The target is an anti-sigma factor antagonist from a Planctomycetaceae bacterium: MSNESRITMQNEGDVLILEIQEPRISEGLVIEALSSELEIILQDSKYKKVLLDLHQVELMSSGMLSVLVRLYRELAERNGRFALCGVRPSVQKVFQITRLDQLFRIEPDVIYGISRLNK

The starting binder is a nanobody: QVQLVESGGGLVQAGGSLRLSCAASGYTSSTYFMGWFRQAPGKEREGVAAMDLFGGKTLYADSVKGRFTISRDKGKNTVYLQMDSLKPEDTATYYCAAGPLPFLASGYNQWGQGTQVTVSS

Co-folded model of the target and the binder:
């Protein structure tokens, strides 16, 4: 079994920061791998403030948005909060077309993302 | 397996109102949004409004903001589209849809048969 992870984890206070290491999220296998890793990380219900950092992501297809909606719902169900940060202009369009930029908390970077989750 | 049934279409004069209903037979585990699309003759199908079924957040196309309101009967599998201040350019077949992502036709995996809305000048 591979030791490679596509996600790095860091805690700042009670905020879990998940940095996506995959620059291009357009293939089904990549999306499935990310989805599975996120499910494993978030099995631990203690995580209630989650920040997903997308600053390394250069390309993202609509298939990944379904994964993000699931995360949003899972955090909401456990009375938690979910935010995104670091969304590049090249990626921002897929959020705008689906109007999910009206649903998600999206901040410029990790500092603003942590602040948003603590308010 | 999920069936969507629209009702409420018809003929109305410009400035008038109509209310569309969409009854769903149930939801699947991936049914996060319900929404409305429309398609006029010779035009591409376009998203009109969508609702997050979990949190109740409503989303709208710019062309209908302030005139159309999507809502649902809490505890029931029915969404509504209240259409006020109707214009001739709102004339189209309106489709109800359900699925994991809003506004993109490819984000919906369940579709109704459509209901005709005709706005006369």
């Amino acid at each position: 079994m591979s030791n490679e992870s596509r996600i790095t984890m860091q805690n700042e206070g009670d905020v879990l920061i998940l940095e996506i290491q995959e620059p291009r999220i357009s293939e089904g296998l990549v999306i499935e791998a990310l989805s599975s890793e996120l499910e494993i990380i978030l099995q631990d219900s203690k995580y209630k403030k989650v920040l997903l950092d997308l600053h390394q992501v250069e390309l993202m297809s609509s298939g990944m948005l379904s994964v993000l909606v699931r995360l949003y719902r899972e955090l909401a169900e456990r009375n938690g909060r979910f935010a995104l940060c670091g969304v590049r202009p090249s990626v921002q369009k897929v959020f705008q077309i689906t109007r999910l930029d009206q649903l998600f908390r999206i901040e410029p970077d990790v500092i603003y993302g942590i602040s948003r989750l603590n308010k | 397996q999920v069936q969507l049934v629209e009702s409420g279409g018809g003929l109305v004069q410009a400035g008038g109102s109509l209310r569309l209903s969409c009854a769903a037979s149930g939801y699947t585990s991936s049914t996060y949004f319900m929404g409305w699309f429309r398609q006029a003759p010779g035009k591409e199908r376009e998203g009109v409004a969508a609702m997050d079924l979990f949190g109740g957040k409503t989303l709208y196309a710019d062309s209908v903001k302030g005139r159309f309101t999507i809502s649902r009967d809490k505890g029931k599998n029915t969404v509504y589209l209240q259409m006020d201040s109707l214009k001739p350019e709102d004339t189209a077949t309106y489709y109800c849809a359900a699925g994991p992502l809003p506004f993109l036709a490819s984000g919906y995996n369940q579709w109704g048969q459509g209901t005709q809305v005709t706005v006369s000048s």

Numbering is sequential along each chain, and edited residues are always the nanobody's. The target's site is largely helical, combining hydrophobic Leu65, Val69, Ile97, Leu100 and Leu103 with Tyr72 and the charged Arg70, Arg73 and Arg99. All structures and binding effects here are computed and would need testing in the lab.

## Round 1

Phenylalanine in place of Tyr32, proline in place of Phe54 and valine in place of Leu59 are expected to hurt badly. Originally, Tyr32 rests on target Val69 and Arg73, Phe54 on target Arg73, Ala76 and Glu77, and Leu59 on target Arg99 and Gln102. The variant has no reliable placement, leaving the cause open.

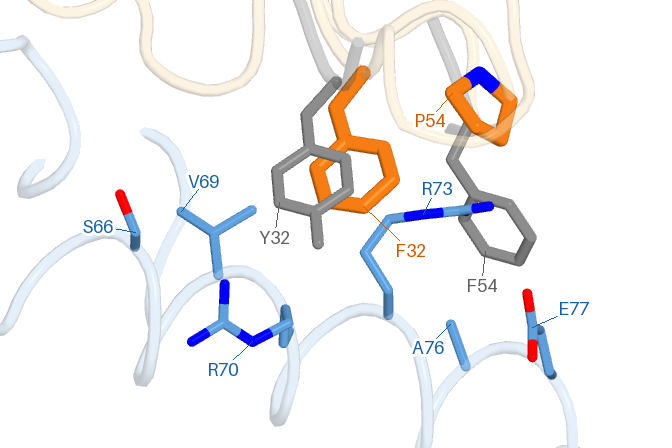
Edits at 32 and 54 near target Val69, Arg73 and Glu77, with old side chains gray, new ones orange and the target blue. Here and below, any dashes link polar atoms that lie close in one sampled model; only those that persist from model to model count as bonds in the text.

## Round 2

Tryptophan in place of Tyr32 with glycine in place of Phe103 is computed to be very unfavorable. Glycine removes a ring that lies against target Thr98 and Arg99, but without a dependable model neither edit can be blamed.

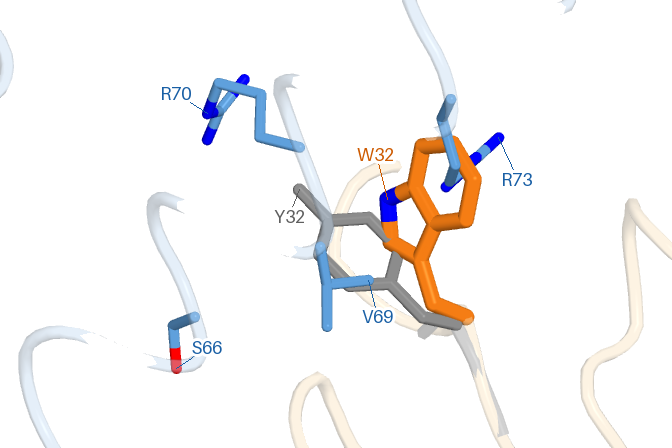
Tryptophan 32, overlaid on the earlier pose, near target Val69 and Arg73.

## Round 3

Glycine in place of Phe103 and leucine in place of Gly107, both in CDR3, are expected to hurt greatly. The same ring goes, and bulk arrives where there was no steady contact. The binding mode is again uncertain.

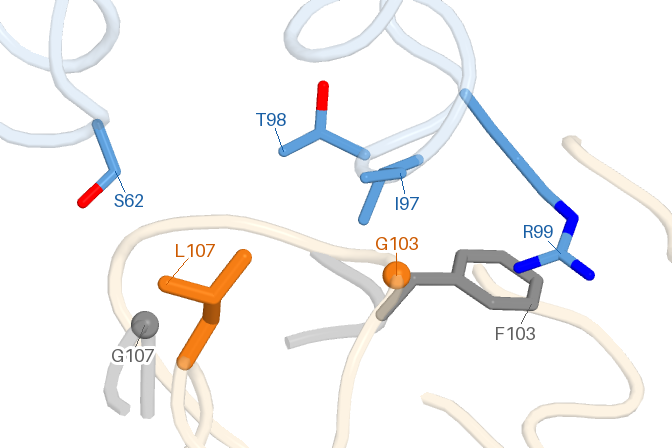
Glycine 103 and leucine 107 with target Thr98 and Arg99.

## Round 4

Isoleucine in place of Ser29, serine in place of Asp52, leucine in place of Phe54 and isoleucine in place of Leu59 are computed to be highly unfavorable. Ser29 only grazed target Arg73, and Asp52 target Tyr72 and Leu103. No trustworthy complex emerges to explain the loss.

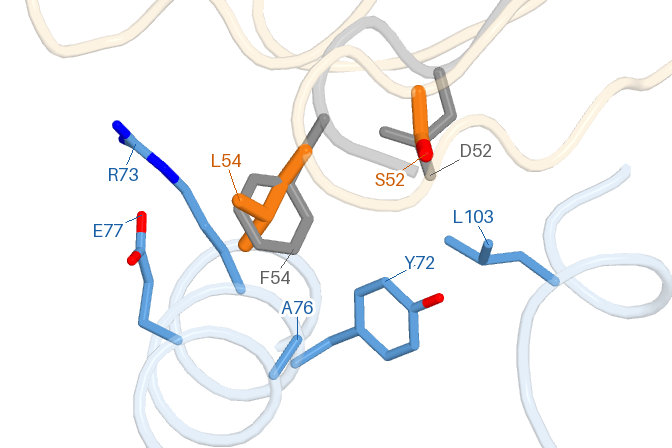
Serine 52 and leucine 54 near target Tyr72 and Arg73.

## Round 5

Tryptophan in place of Tyr32, arginine in place of Gly55, threonine in place of Lys57 and alanine in place of Thr58 are expected to help. The larger ring at 32 keeps target Val69 and Arg73 and adds Arg70, plausibly because a broad aromatic face suits arginine side chains. Arg55 reaches target Ala76, though near the like charge of target Arg105. Positions 57 and 58 keep their contacts, and the nanobody's Tyr60 gains a backbone hydrogen bond to target Gln102. All four edits carry forward, sharing the credit.

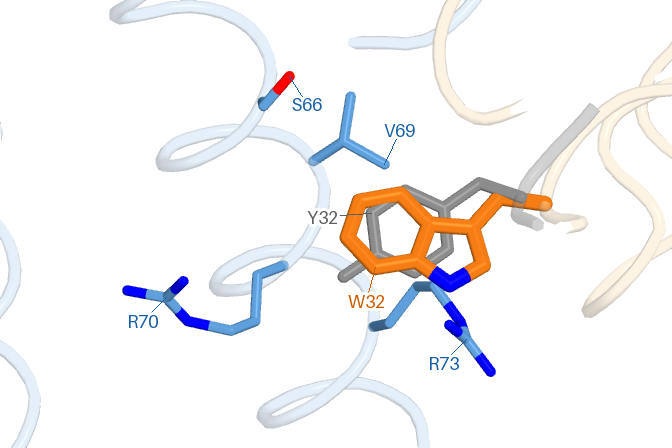
Tryptophan 32 with target Val69, Arg70 and Arg73.

## Round 6

Tryptophan in place of Phe33, valine in place of Pro102 and isoleucine in place of Leu104 are expected to hurt severely. The old residues cover target Val69, Ile97, Thr98, Leu100 and Leu103. Shape may matter on this mostly hydrophobic patch, although the variant cannot be placed reliably.

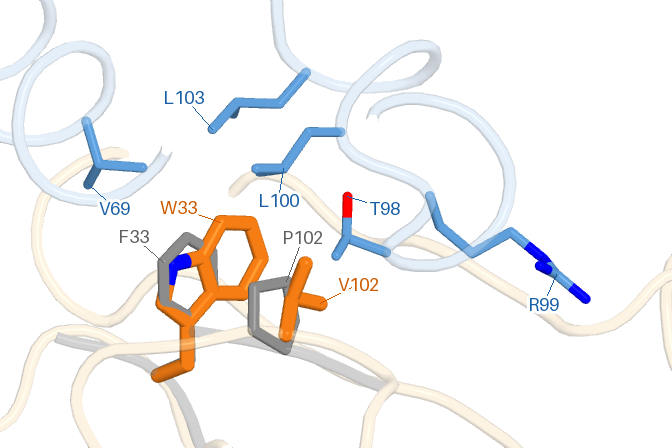
Tryptophan 33 and valine 102, overlaid on the earlier pose, near target Val69 and Leu100.

## Round 7

Serine in place of Phe54 and threonine in place of Pro100 are computed to be strongly favorable. Phe54 lay against target Ala76 and Glu77, whereas serine only brushes target Tyr72, Arg73 and Ala76. Thr100 newly grazes target Ser66 and Val69. Meanwhile, the nanobody's Arg55 gains a hydrogen bond to the backbone of target Gly80, so losing the ring may let CDR2 settle better. Both edits stay.

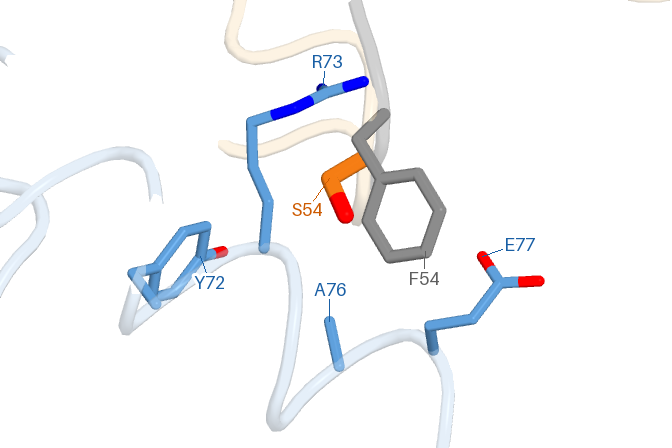
Serine 54 beside target Tyr72, Arg73 and Ala76.

## Round 8

Valine in place of Asp52, leucine in place of Ser54 and phenylalanine in place of Leu104 are expected to hurt considerably. Asp52 now hydrogen-bonds to target Tyr72, which valine's side chain cannot do. That may contribute, but the new interface is unresolved.

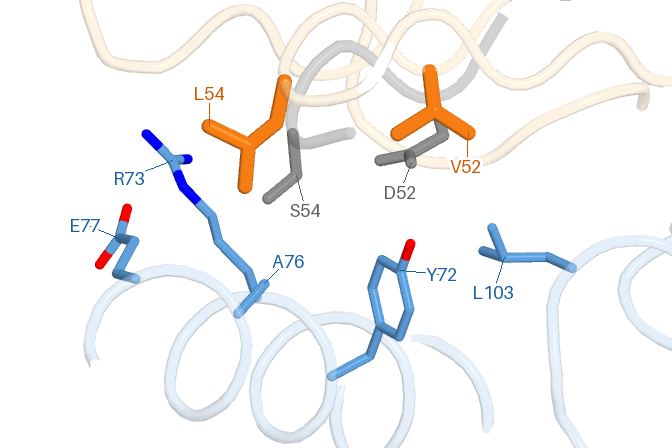
Valine 52 and leucine 54 near target Tyr72 and Ala76.

## Round 9

Leucine in place of Trp32 with glutamate in place of Thr100 is computed to be unfavorable. Leucine touches the same residues as tryptophan, and glutamate forms a salt bridge with target Arg70. However, hydrogen bonds from Asp52 to target Tyr72 and from the Tyr60 backbone to target Arg99 disappear. An exposed salt bridge may not repay those losses and the smaller side chain at 32.

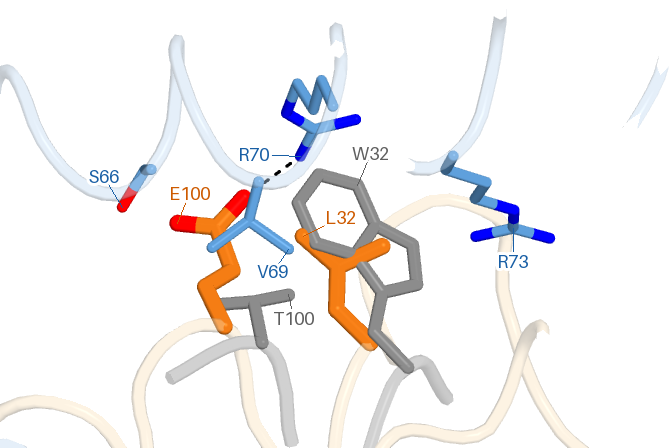
Leucine 32 and glutamate 100 with target Val69 and Arg70.

## Round 10

Isoleucine in place of Met34, isoleucine in place of Leu59 and glycine in place of Phe103 are expected to help. Position 34 makes no steady contact either way. Ile59 keeps target Arg99 and Gln102 but leaves Leu103, and Gly103 merely skims target Thr98 and Arg99.

Elsewhere, Thr57 gains a hydrogen bond to target Tyr72, Ser54 settles against target Arg73, and Arg55 escapes target Arg105. The backbone bond to target Arg99 passes from Tyr60 to Gly47. This suggests a better-seated nanobody, and all three edits are kept. Gly103 also featured in rounds 2 and 3, so its surroundings seem to matter.

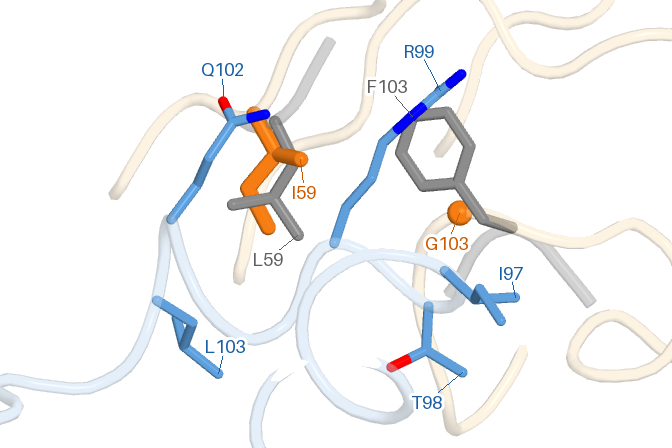
Isoleucine 59 and glycine 103 with target Thr98, Arg99 and Gln102.

## Round 11

Tryptophan in place of Asp52 and leucine in place of Thr57 are computed to be very unfavorable. Both old side chains hydrogen-bond to target Tyr72 while touching target Leu103. Bulky hydrophobic replacements probably serve that dual role poorly, though no convincing complex is available to check.

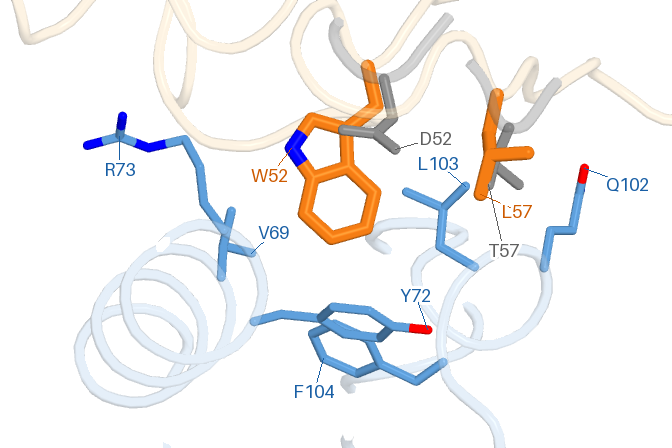
Tryptophan 52 and leucine 57 near target Tyr72 and Leu103.

## Round 12

Aspartate in place of Ser54, tyrosine in place of Arg55 and tyrosine in place of Ile59 are expected to hurt substantially. The arginine that bonds to target Gly80 is gone, and aspartate might be repelled by target Glu77. Both explanations are tentative, since the placement is unreliable.

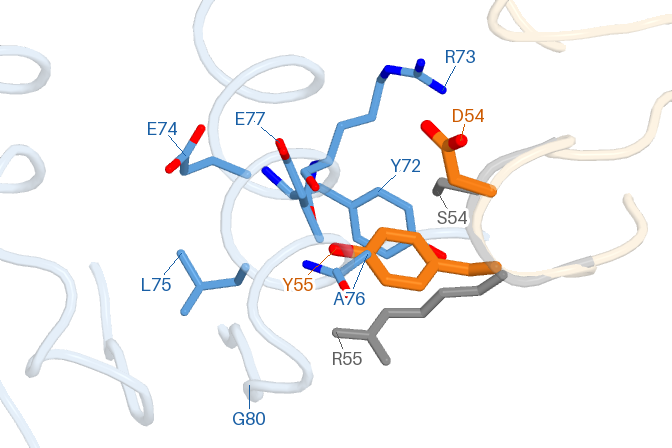
Aspartate 54 and tyrosine 55, overlaid on the earlier pose, near target Glu77 and Gly80.

## Round 13

Valine in place of Phe33, leucine in place of Arg55 and tryptophan in place of Thr100 are computed to be strongly unfavorable. Valine loses phenylalanine's hold on target Val69 and Leu103. Leucine still lies against target Tyr72 and Ala76 but lacks the Gly80 bond, and Thr57 stops bonding to target Tyr72. New contacts, including Trp100 against target Ser66, apparently cannot compensate.

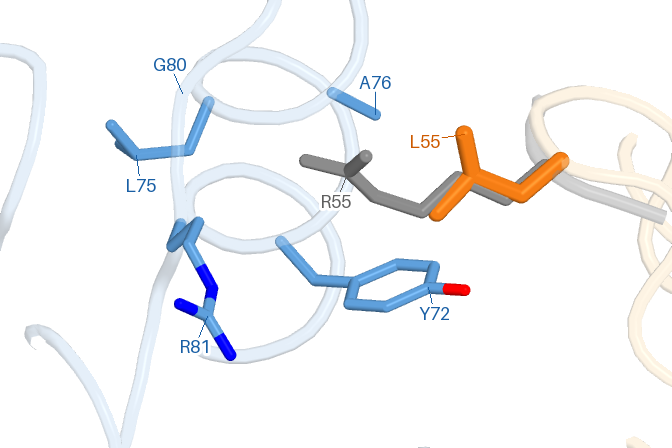
Leucine 55 with target Tyr72, Ala76 and Gly80.

## Round 14

Phenylalanine in place of Ser54 and lysine in place of Thr57, both starting residues, are expected to hurt a great deal. The ring returns to target Ala76 and Glu77, giving up serine's contact with Arg73. Lysine keeps target Leu103 but loses the Tyr72 hydrogen bond. Compact polar residues seem to fit better here.

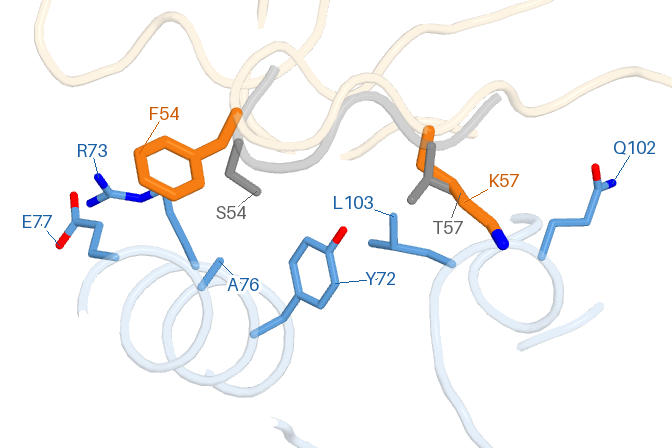
Phenylalanine 54 and lysine 57 with target Tyr72, Glu77 and Leu103.

## Round 15

Glutamate in place of Arg55, isoleucine in place of Thr57 and aspartate in place of Gly103 are computed to be highly unfavorable. Glu55 forms a salt bridge with target Arg105 but abandons target Ala76 and Gly80. Ile57 keeps target Leu103 yet has no hydroxyl for target Tyr72, and Asp103 only grazes target Thr98. As in round 9, a new charge pair accompanies lost hydrogen bonds.

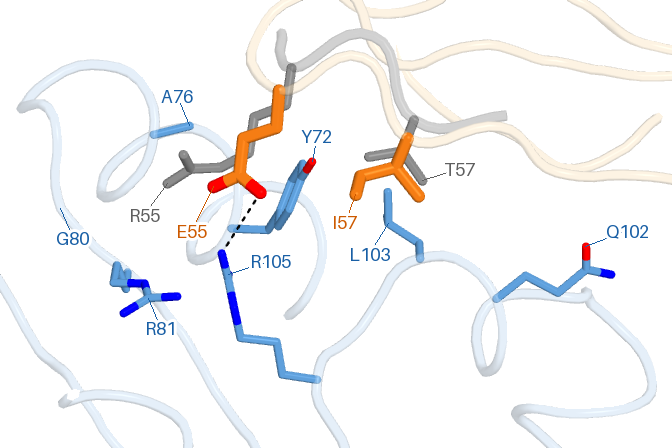
Glutamate 55 and isoleucine 57 with target Tyr72, Gly80 and Arg105.

## Round 16

Aspartate in place of Ser54, isoleucine in place of Leu101 and lysine in place of Pro102 are expected to hurt heavily. Leu101 covered target Leu65, and Pro102 target Leu100. Lysine could be a poor match for that nonpolar spot, but the binding mode is too uncertain to tell.

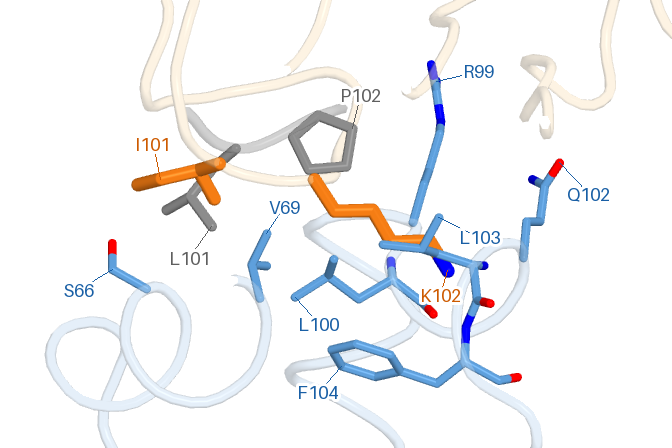
Isoleucine 101 and lysine 102, overlaid on the earlier pose, near target Val69 and Leu100.

## Round 17

Phenylalanine in place of Ser54 with tyrosine in place of Leu104 is computed to be very unfavorable. Phe54 adds target Glu77 to the Arg73 contact, while Tyr104 trades target Ile97 for Ser62, Leu65 and Thr98. Gly47 loses its bond to target Arg99, and Asp52 leaves target Leu103, suggesting that the larger rings unseat other contacts.

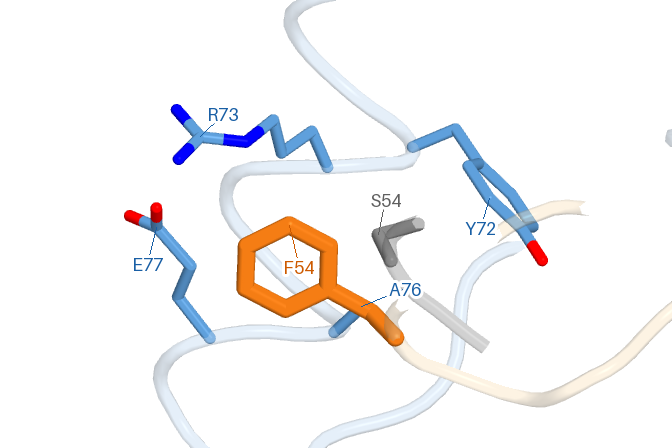
Phenylalanine 54 with target Arg73 and Glu77.

## What this target wants

The best design overall comes from round 10. It has a confidently modelled interface and is predicted to bind far better than the start: QVQLVESGGGLVQAGGSLRLSCAASGYTSSTWFIGWFRQAPGKEREGVAAMDLSRGTAIYADSVKGRFTISRDKGKNTVYLQMDSLKPEDTATYYCAAGTLPGLASGYNQWGQGTQVTVSS

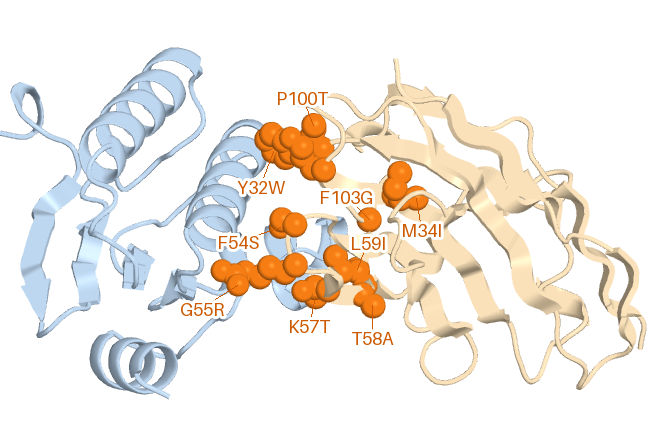
The final complex, with the target pale blue, the nanobody pale orange and changed side chains as orange spheres.

Because edits came in groups, individual preferences are inferences. The predictions favor aromatic Trp32 and Phe33 over target Val69, with the tryptophan extending to target Arg70 and Arg73. In CDR2 they favor short hydrogen-bonding side chains at 52 and 57 for target Tyr72, small neutral serine at 54, and arginine at 55 reaching the backbone of target Gly80. Ile59 and the backbones of Gly47 and Tyr60 engage target Arg99 and Gln102, while nonpolar Leu101, Pro102 and Leu104 cover target Leu65, Leu100 and Ile97, respectively.

The predictions argue against bulk or negative charge at 54, hydrophobic replacements at 52, 55 or 57, aromatic rings at 104, and salt bridges gained at the expense of hydrogen bonds.